The target is a NUDIX domain-containing protein from Pseudonocardiaceae.

Target sequence: MNFQFAQKAVVIQDGALLMVRKSAEDPHNPNRWELPGGRMKSHESIDEHLCREIWEEVGLKVAPGRPLSIWSWTMNGGSGAVTVVAVARACDVLDGTITEDNRDEDDYLAESEWVPLDAVLGRDVIPSQEHVLREIVAASLLGASR

Starting minibinder sequence: SSEFSKEVLKILQKILQMMYEKLDDDEKKIYDEKRKEALKDEDGNPLPASTPVKVIVQKLLEMFLKLFDKFKDKFGGFFENN

Structure prediction before any mutation:
């Protein structure tokens, strides 16, 4: 079985979730919104990987925390189909403000945004992340009401 | 939701089985010990059968991340792009 591992960051501040939009050039999900993060590289720990991805994509320093969910999807690439397994992890902001200046152009990313929790599900989200985003929003609104 | 947690558990169990099948006998022993530890309360007692699925999912997810990080070199050729 051919598969890869990915991590996504769940960062919530002031009732808003950190999200990124895929650029129009993304071959699979053009213009769709998702959690920041990416596929893991060979020489990093899982914490080093997530910290690096978040710094590159949105310019924030984060402390990765507990896992919140796991899901998978299949991608068709140049070398055939790959199943990606992803874990969403709660992350706290340690430092910084959003910037796109650290990005690799091959990532196919456009703007980053703090999206109010009540607006998340109104965005055109990547289908593989829709169910996890619904759970994040529901859990965060329940916690806020307490 | 309870329905969402049940779906996550199904995916997680499949992925845990895939990891387990790539481990050697000594690594499987470590996995088995960590799984038992993950499913115990702070007093060392097994979690009761009535434990909510959401709690089971959280504990197994935490175990998965630690074990994946520990064994990731075994999966380097299949998980990571060089």
């Amino acid at each position: 079985m051919n598969f890869q591992f990915a991590q996504k960051a769940v960062v919530i501040q002031d009732g808003a979730l950190l999200m990124v939009r895929k650029s129009a050039e993304d071959p699979h999900n053009p213009n769709r919104w998702e959690l920041p993060g990416g596929r893991m590289k060979s020489h990093e720990s899982i914490d080093e990987h997530l910290c690096r991805e978040i710094w590159e994509e949105v310019g924030l320093k984060v402390a990765p925390g507990r896992p919140l969910s796991i899901w998978s999807w299949t991608m068709n690439g140049g070398s055939g189909a790959v199943t990606v397994v992803a874990v969403a992890r709660a992350c706290d902001v340690l430092d910084g403000t959003i910037t796109e200046d650290n990005r690799d152009e091959d990532d196919y990313l456009a703007e980053s945004e703090w999206v109010p929790l009540d607006a998340v599900l109104g965005r055109d989200v990547i289908p593989s992340q829709e169910h996890v985003l619904r759970e994040i929003v529901a859990a965060s609104l329940l916690g806020a009401s307490r | 939701s309870s329905e969402f947690s049940k779906e996550v558990l199904k995916i997680l169990q499949k992925i845990l089985q895939m990891m387990y099948e790539k481990l050697d006998d000594d690594e499987k022993k470590i996995y088995d010990e960590k799984r038992k530890e993950a499913l115990k309360d702070e007093d060392g007692n097994p979690l009761p059968a009535s434990t909510p699925v959401k709690v089971i999912v959280q504990k197994l997810l935490e175990m998965f991340l630690k074990l994946f990080d520990k064994f990731k070199d075994k999966f380097g050729g299949f998980f990571e792009n060089n």

All structures and effects on binding described here are computational predictions, not measurements.

## Variant 1: Leu61Met

Leu61, in the binder's third helix, lay against target Pro67, Ser69 and Ile70. Swapping in methionine was predicted to give a stronger binder, and the swap was kept. Met61 retained those contacts and added target Leu68, probably because its longer, flexible side chain fitted along the strand.

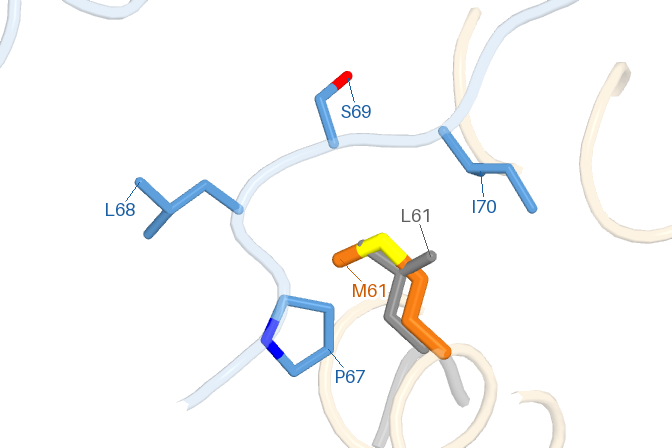
Leu61Met, with the old side chain in gray, the new one in orange, and target Pro67, Leu68, Ser69 and Ile70 in blue. Only one of the repeated predictions is pictured each time, with dashes for its possible hydrogen bonds; a bond that most other predictions lack is treated as absent in the text.

## Variant 2: Ile15Gly and Asp69Met

Ile15, in the binder's first helix, touched target Ile70 and Val85. Asp69, in its third, touched target Ser45 and Ile46 and hydrogen-bonded to the latter's backbone. The pair was computed to be strongly affinity-reducing. Gly15 made no stable contact, Met69 lost the hydrogen bond, and the binder shifted. Either swap could have been responsible.

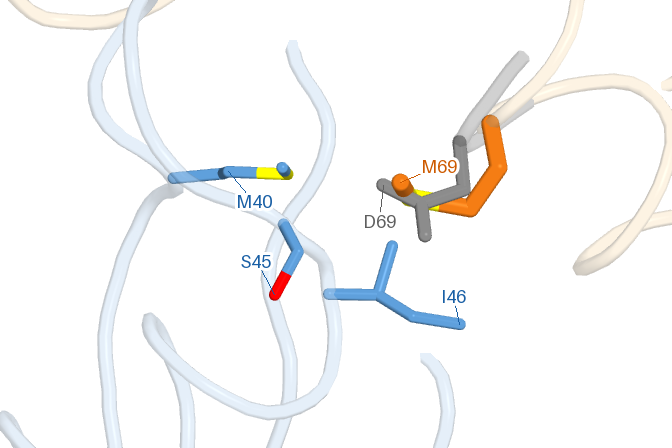
Asp69Met beside target Met40, Ser45 and Ile46.

## Variant 3: Phe64Ile and Phe79Met

The binder's third-helix Phe64 rested on target Phe5, Ile70 and Val87, and Phe79, in its tail loop, on target Ser42 and His43. Our model suggested that these swaps greatly hindered recognition. Ile64 reached only target Ile70, while Met79 met target Gln4. Lost hydrophobic packing was a plausible cause.

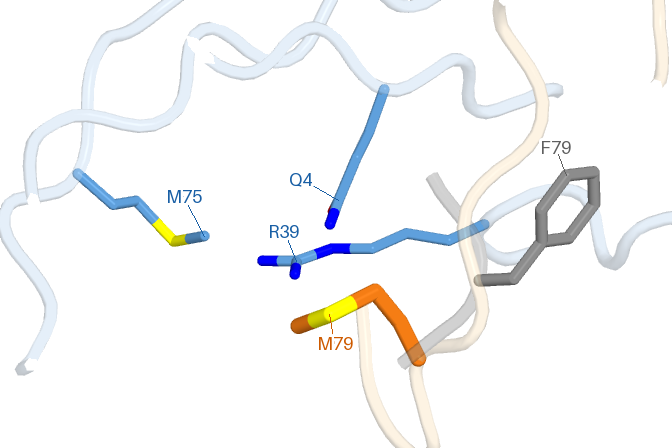
Phe79Met near target Gln4, Arg39 and Met75, with the old binder laid onto the new pose.

## Variant 4: Phe64Thr and Glu80Arg

Binder Phe64 covered a hydrophobic patch, and tail residue Glu80 formed a salt bridge with target Arg39. In this model, the swaps appeared to leave the binder far worse at binding. It could not be placed reliably. Threonine may have underfilled the patch, and arginine may have repelled target Arg39.

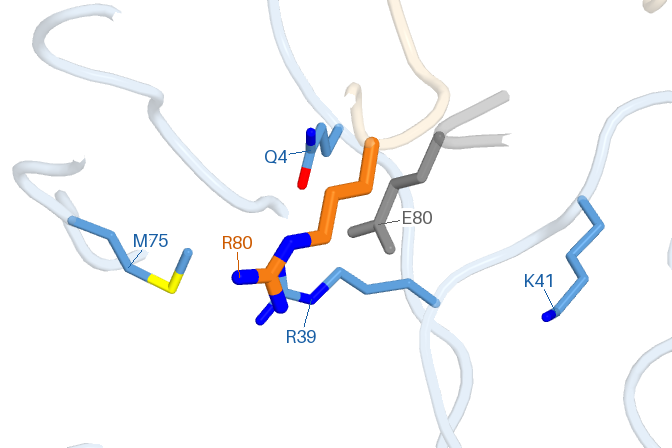
Glu80Arg with target Gln4, Arg39, Lys41 and Met75.

## Variant 5: Met61Ser and Glu80Val

Binder Met61 ran along target Pro67 to Ile70, while binder Glu80 paired with target Arg39. Swapping in serine and valine was predicted to make a much weaker binder. No dependable binding arrangement emerged, perhaps from the loss of nonpolar bulk, negative charge or both.

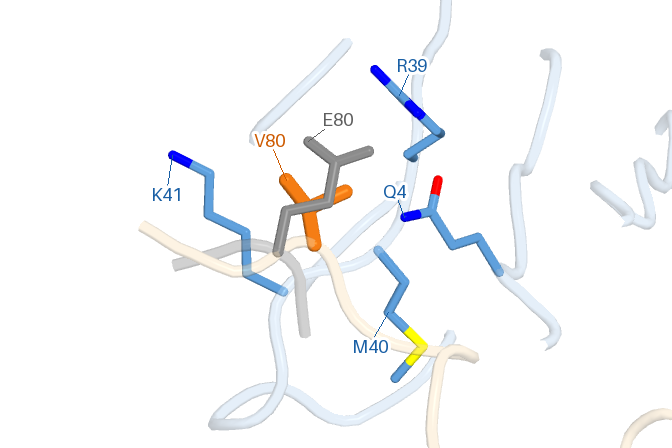
Glu80Val near target Gln4, Arg39, Met40 and Lys41.

## Variant 6: Met61Ala

This swap alone shortened the binder side chain lying along target Pro67 to Ile70. The computed call was strongly affinity-reducing. The binder's placement became uncertain, suggesting that a methyl group could not replace methionine's packing.

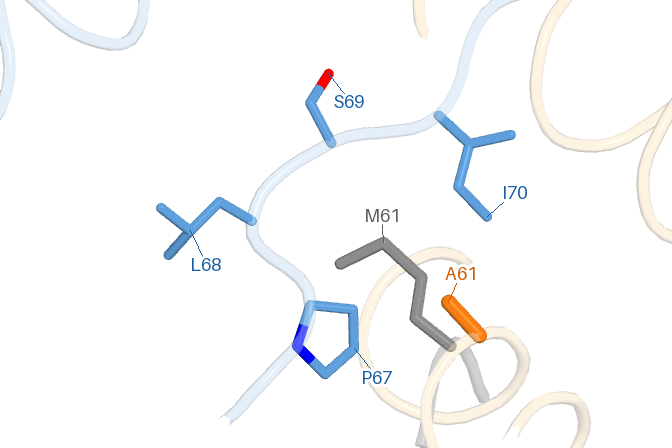
Met61Ala alongside target Pro67, Leu68, Ser69 and Ile70.

## Variant 7: Glu62Met

Glu62, in the binder's third helix, leaned on target Pro67. Our model suggested that methionine left recognition about the same, and it was not adopted. Met62 touched target Arg66 as well as Pro67, so an added contact did not guarantee a gain.

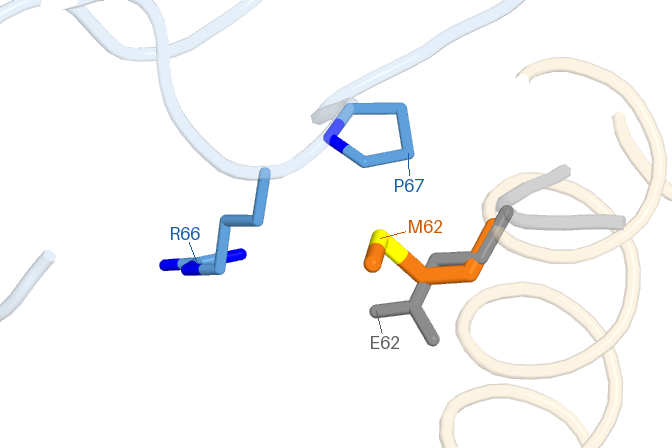
Glu62Met next to target Arg66 and Pro67.

## Variant 8: Phe68Asp

Phe68, in the binder's third helix, nestled against target Phe5, Met40 and Ile46. In this model, aspartate appeared to make binding far worse. The contacts could not be assigned confidently, but putting a charge among such nonpolar neighbours was probably costly.

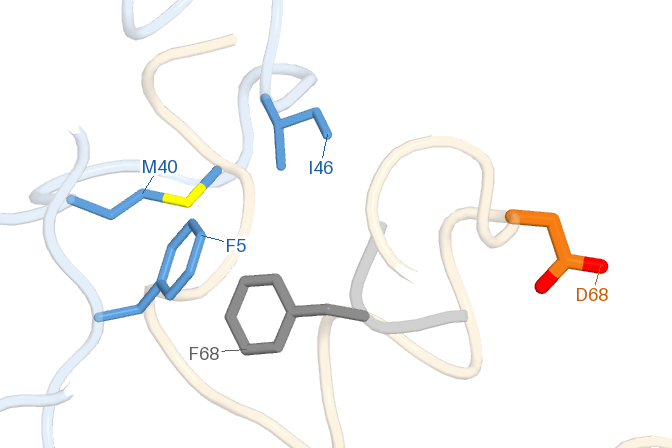
Phe68Asp laid onto the earlier design's pose, with target Phe5, Met40 and Ile46.

## Variant 9: Met61Val

Here a short, branched side chain replaced the binder methionine spanning target Pro67 to Ile70. Swapping in valine was predicted to leave a much weaker binder. No convincing pose resulted. Together with the alanine variant, this suggested that the position needed reach as well as hydrophobicity.

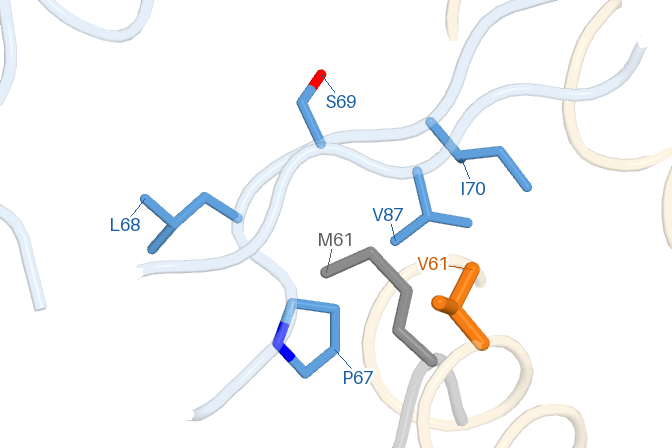
Met61Val with target Pro67 to Ile70 and Val87.

## Variant 10: Phe79His

Phe79, in the binder's tail, contacted target Ser42 and His43. Histidine was computed to be affinity-enhancing and joined Met61 in the best design so far. His79 pressed against and hydrogen-bonded to target Arg39, which lost its salt bridge to binder Glu80, while binder Phe78 picked up target His43. The smaller, polar ring may have let the tail settle more favorably.

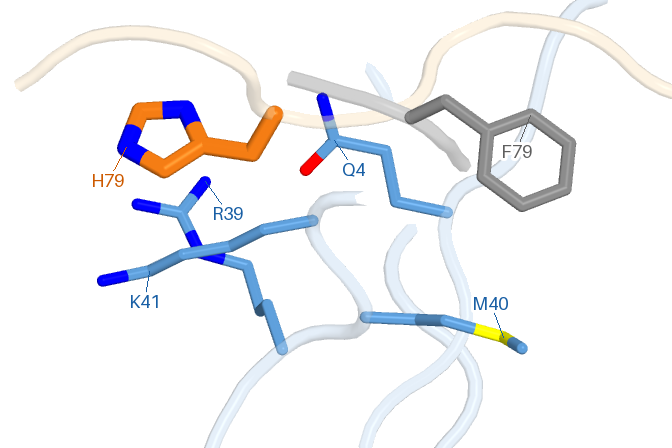
Phe79His near target Gln4, Arg39, Met40 and Lys41, with the old binder laid onto the new pose.

## Variant 11: Phe64Met

Binder Phe64 now sat on target Phe5, Ile70, Val85 and Val87. Our model suggested that methionine severely hindered recognition. Met64 kept only target Ile70 and Val85, and contacts gained elsewhere did not compensate. This lone swap implied that the broad aromatic ring covered the patch better than a flexible chain.

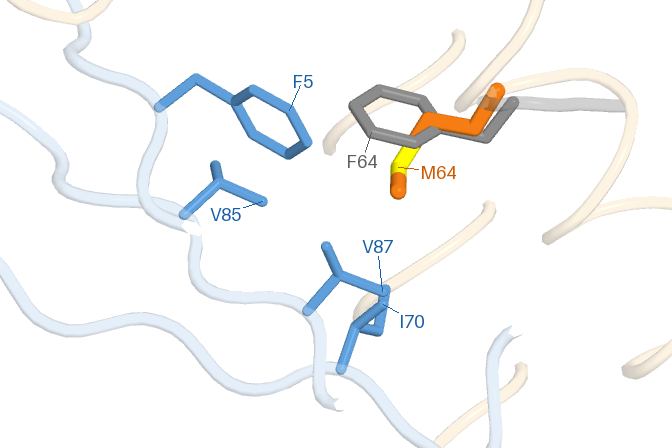
Phe64Met among target Phe5, Ile70, Val85 and Val87.

## Variant 12: Met19Phe and Asn82Gln

The binder's first-helix Met19 had no consistent target contact, and its terminal Asn82 only grazed target Asp106. In this model, the pair appeared to improve binding, and both swaps were carried forward. Phe19 brushed target Phe3, and Gln82 held no contact. Elsewhere, binder Ile15 gained target Ser72 and binder Phe64 traded target Val87 for Phe3, while binder His79 lost its hydrogen bond. These mixed changes did not clearly explain the gain.

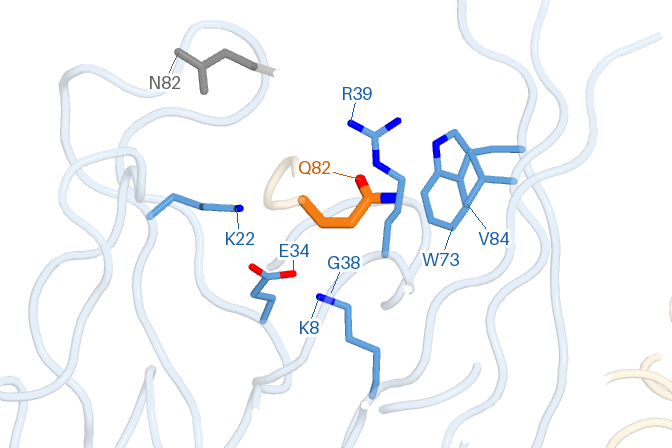
Asn82Gln with target residues including Lys8, Glu34, Arg39 and Trp73, the old binder laid onto the new pose.

## Variant 13: Ile15Lys and His79Ser

Binder Ile15 contacted target Ile70, Trp71, Ser72 and Val85, while binder His79 now lay against target Lys41. Swapping in lysine and serine was predicted to weaken binding. Lys15 hydrogen-bonded to target Ser72 but left Ile70 and Trp71, and Ser79 scarcely reached target Lys41. The new bond apparently did not repay the lost packing.

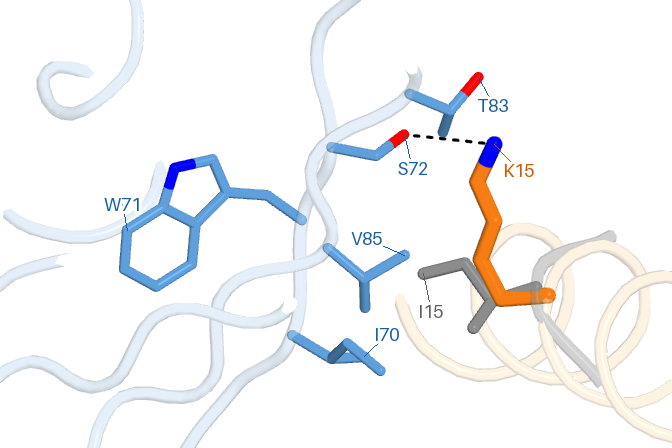
Ile15Lys beside target Ile70, Trp71, Ser72, Thr83 and Val85.

## Variant 14: Phe4Tyr and Lys22Gln

In the binder's first helix, Phe4 touched target Val132 and Glu135, and Lys22 hydrogen-bonded to the backbone of target Met1. The computed call for the pair was affinity-enhancing, and both entered the best design so far. Tyr4 hydrogen-bonded to target Ser69 and His131 while still touching Glu135, and Gln22 rested against target Met1. The tyrosine hydroxyl offered a likely explanation, though its effect was not isolated.

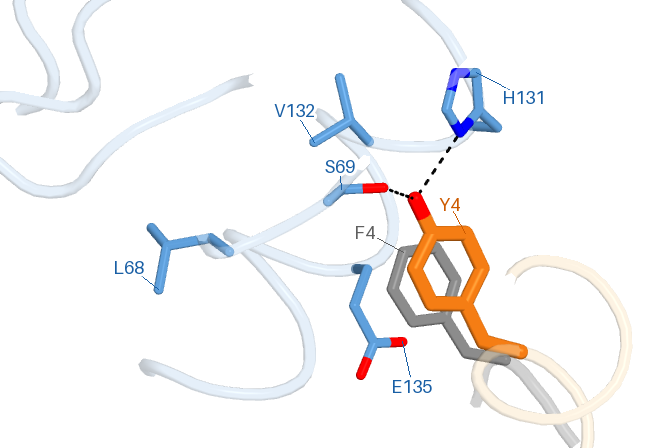
Phe4Tyr with target Leu68, Ser69, His131, Val132 and Glu135.

## Variant 15: Ser1Thr and Tyr4Arg

Binder Ser1 made a backbone hydrogen bond to target Glu135, and binder Tyr4 bridged target Ser69 and His131. Our model suggested that the swaps hindered recognition. Thr1 had no lasting contact, and Arg4 formed a salt bridge with target Glu135. That charge pair seemingly could not replace the lost hydrogen bonds and ring packing.

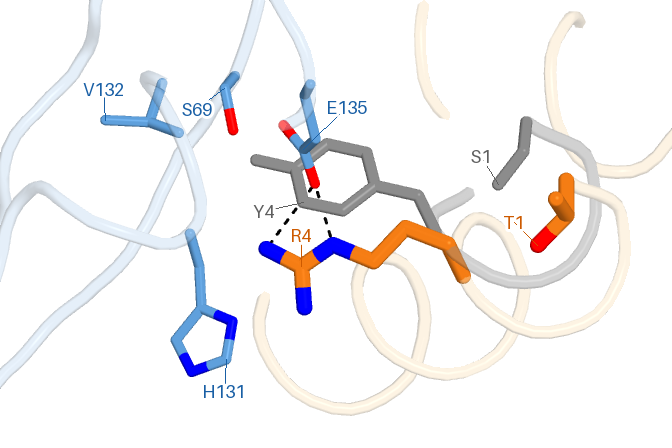
Tyr4Arg and Ser1Thr near target Ser69, His131, Val132 and Glu135.

## Variant 16: Phe78Leu

Phe78, in the binder's tail, lay across the target loop from Met40 to His43. In this model, leucine appeared to leave binding no better or worse, and phenylalanine stayed. Leu78 touched only target Met40, suggesting that the other loop contacts contributed little.

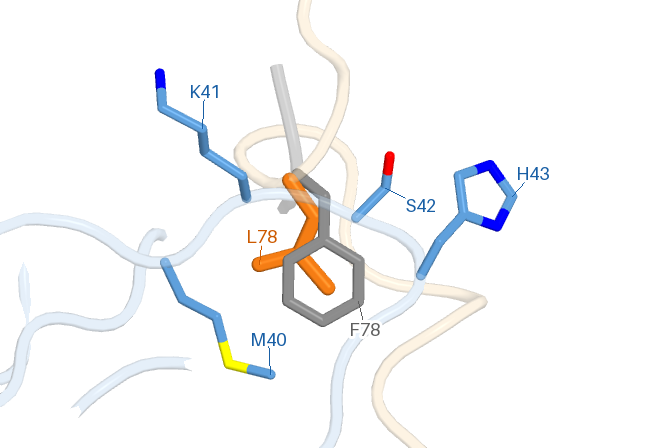
Phe78Leu beside target Met40, Lys41, Ser42 and His43.

## Variant 17: Phe68Met and His79Tyr

Binder Phe68 now touched target Phe3, Phe5 and Ile46, while binder His79 skimmed target Lys41. Swapping in methionine and tyrosine was predicted to give an about equally good binder, and neither was kept. Met68 retained target Phe5, and Tyr79 settled against target Lys41. Unlike aspartate, methionine kept position 68 nonpolar, which may explain the tolerance, although Tyr79 could have offset a loss.

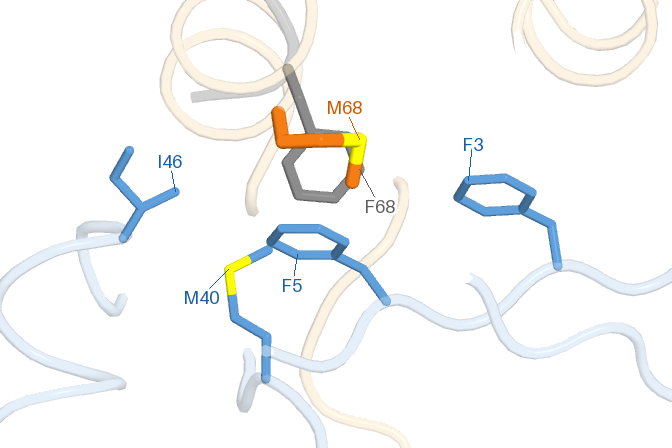
Phe68Met among target Phe3, Phe5, Met40 and Ile46.

## Variant 18: Tyr4Met and Phe64Leu

Binder Tyr4 bonded to target Ser69 and His131, and binder Phe64 covered target Phe5, Ile70 and Val85. The pair was computed to be sharply affinity-reducing. The binder moved, leaving Met4 on target Glu135 and Leu64 on target Ile70 alone. Losing either ring could have loosened the fit.

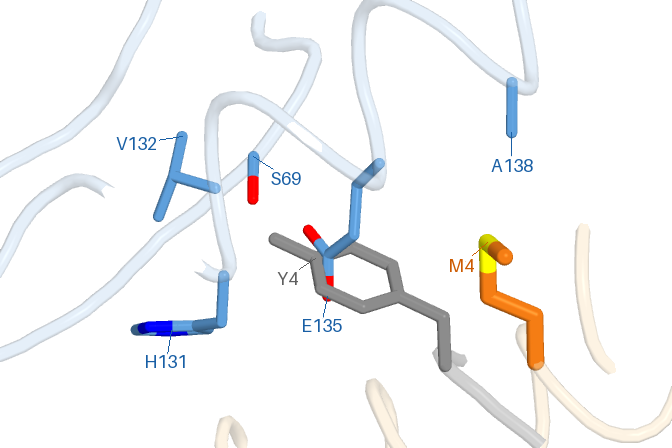
Tyr4Met with target Ser69, His131, Val132, Glu135 and Ala138.

## Variant 19: Tyr4Ser and Ile11Trp

In the binder's first helix, Tyr4 engaged target Ser69, His131 and Glu135, and Ile11 touched target Trp71. Our model suggested that these swaps greatly impaired recognition. The pose changed, with Ser4 hydrogen-bonding to target Glu135 and Trp11 finding no stable partner. Serine may have been too small for its site, or tryptophan too bulky.

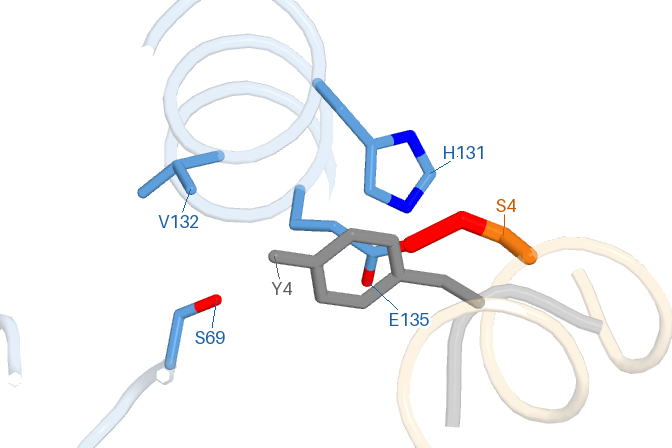
Tyr4Ser near target Ser69, His131, Val132 and Glu135.

## The final design and what the target favors

The best design overall was variant 14, carrying Phe4Tyr, Met19Phe, Lys22Gln, Leu61Met, Phe79His and Asn82Gln. It was predicted to bind far better than the starting design, with a confidently modelled interface.

Final sequence: SSEYSKEVLKILQKILQMFYEQLDDDEKKIYDEKRKEALKDEDGNPLPASTPVKVIVQKLMEMFLKLFDKFKDKFGGFHENQ

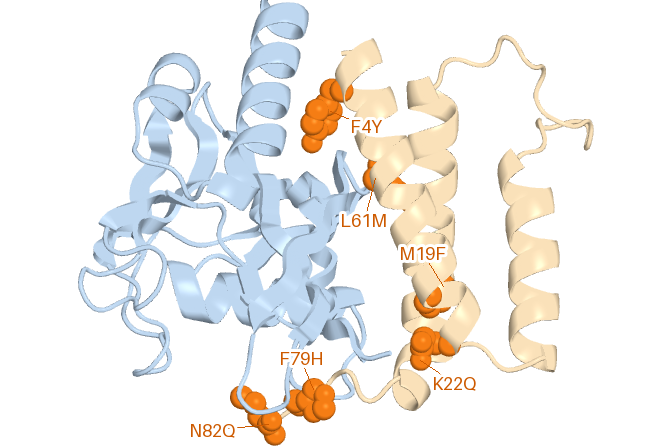
The final complex, with the target in pale blue, the binder in pale orange, and side chains that differ from the start as orange spheres.

The predictions favor a binder that covers the target's hydrophobic strands, with its third helix carrying much of the interface. Binder position 61 did best with a long methionine along target Pro67 to Ile70, and position 64 with phenylalanine over target Phe5, Ile70 and Val85. Binder position 68 appeared to need a sizeable nonpolar side chain against target Phe5.

Evidence from paired swaps is less certain. It favors binder Tyr4 for hydrogen bonding to target Ser69 and His131, binder Ile11 and Ile15 for packing around target Trp71, and binder Asp69 for bonding to the backbone of target Ile46. Binder positions 62 and 78 each tolerated a substitution, and at 79 histidine outperformed phenylalanine, although its contacts varied.

The predictions argue against shortening binder residue 61, removing the ring at 64, putting a negative charge at 68, or trading established packing for an isolated hydrogen bond or salt bridge.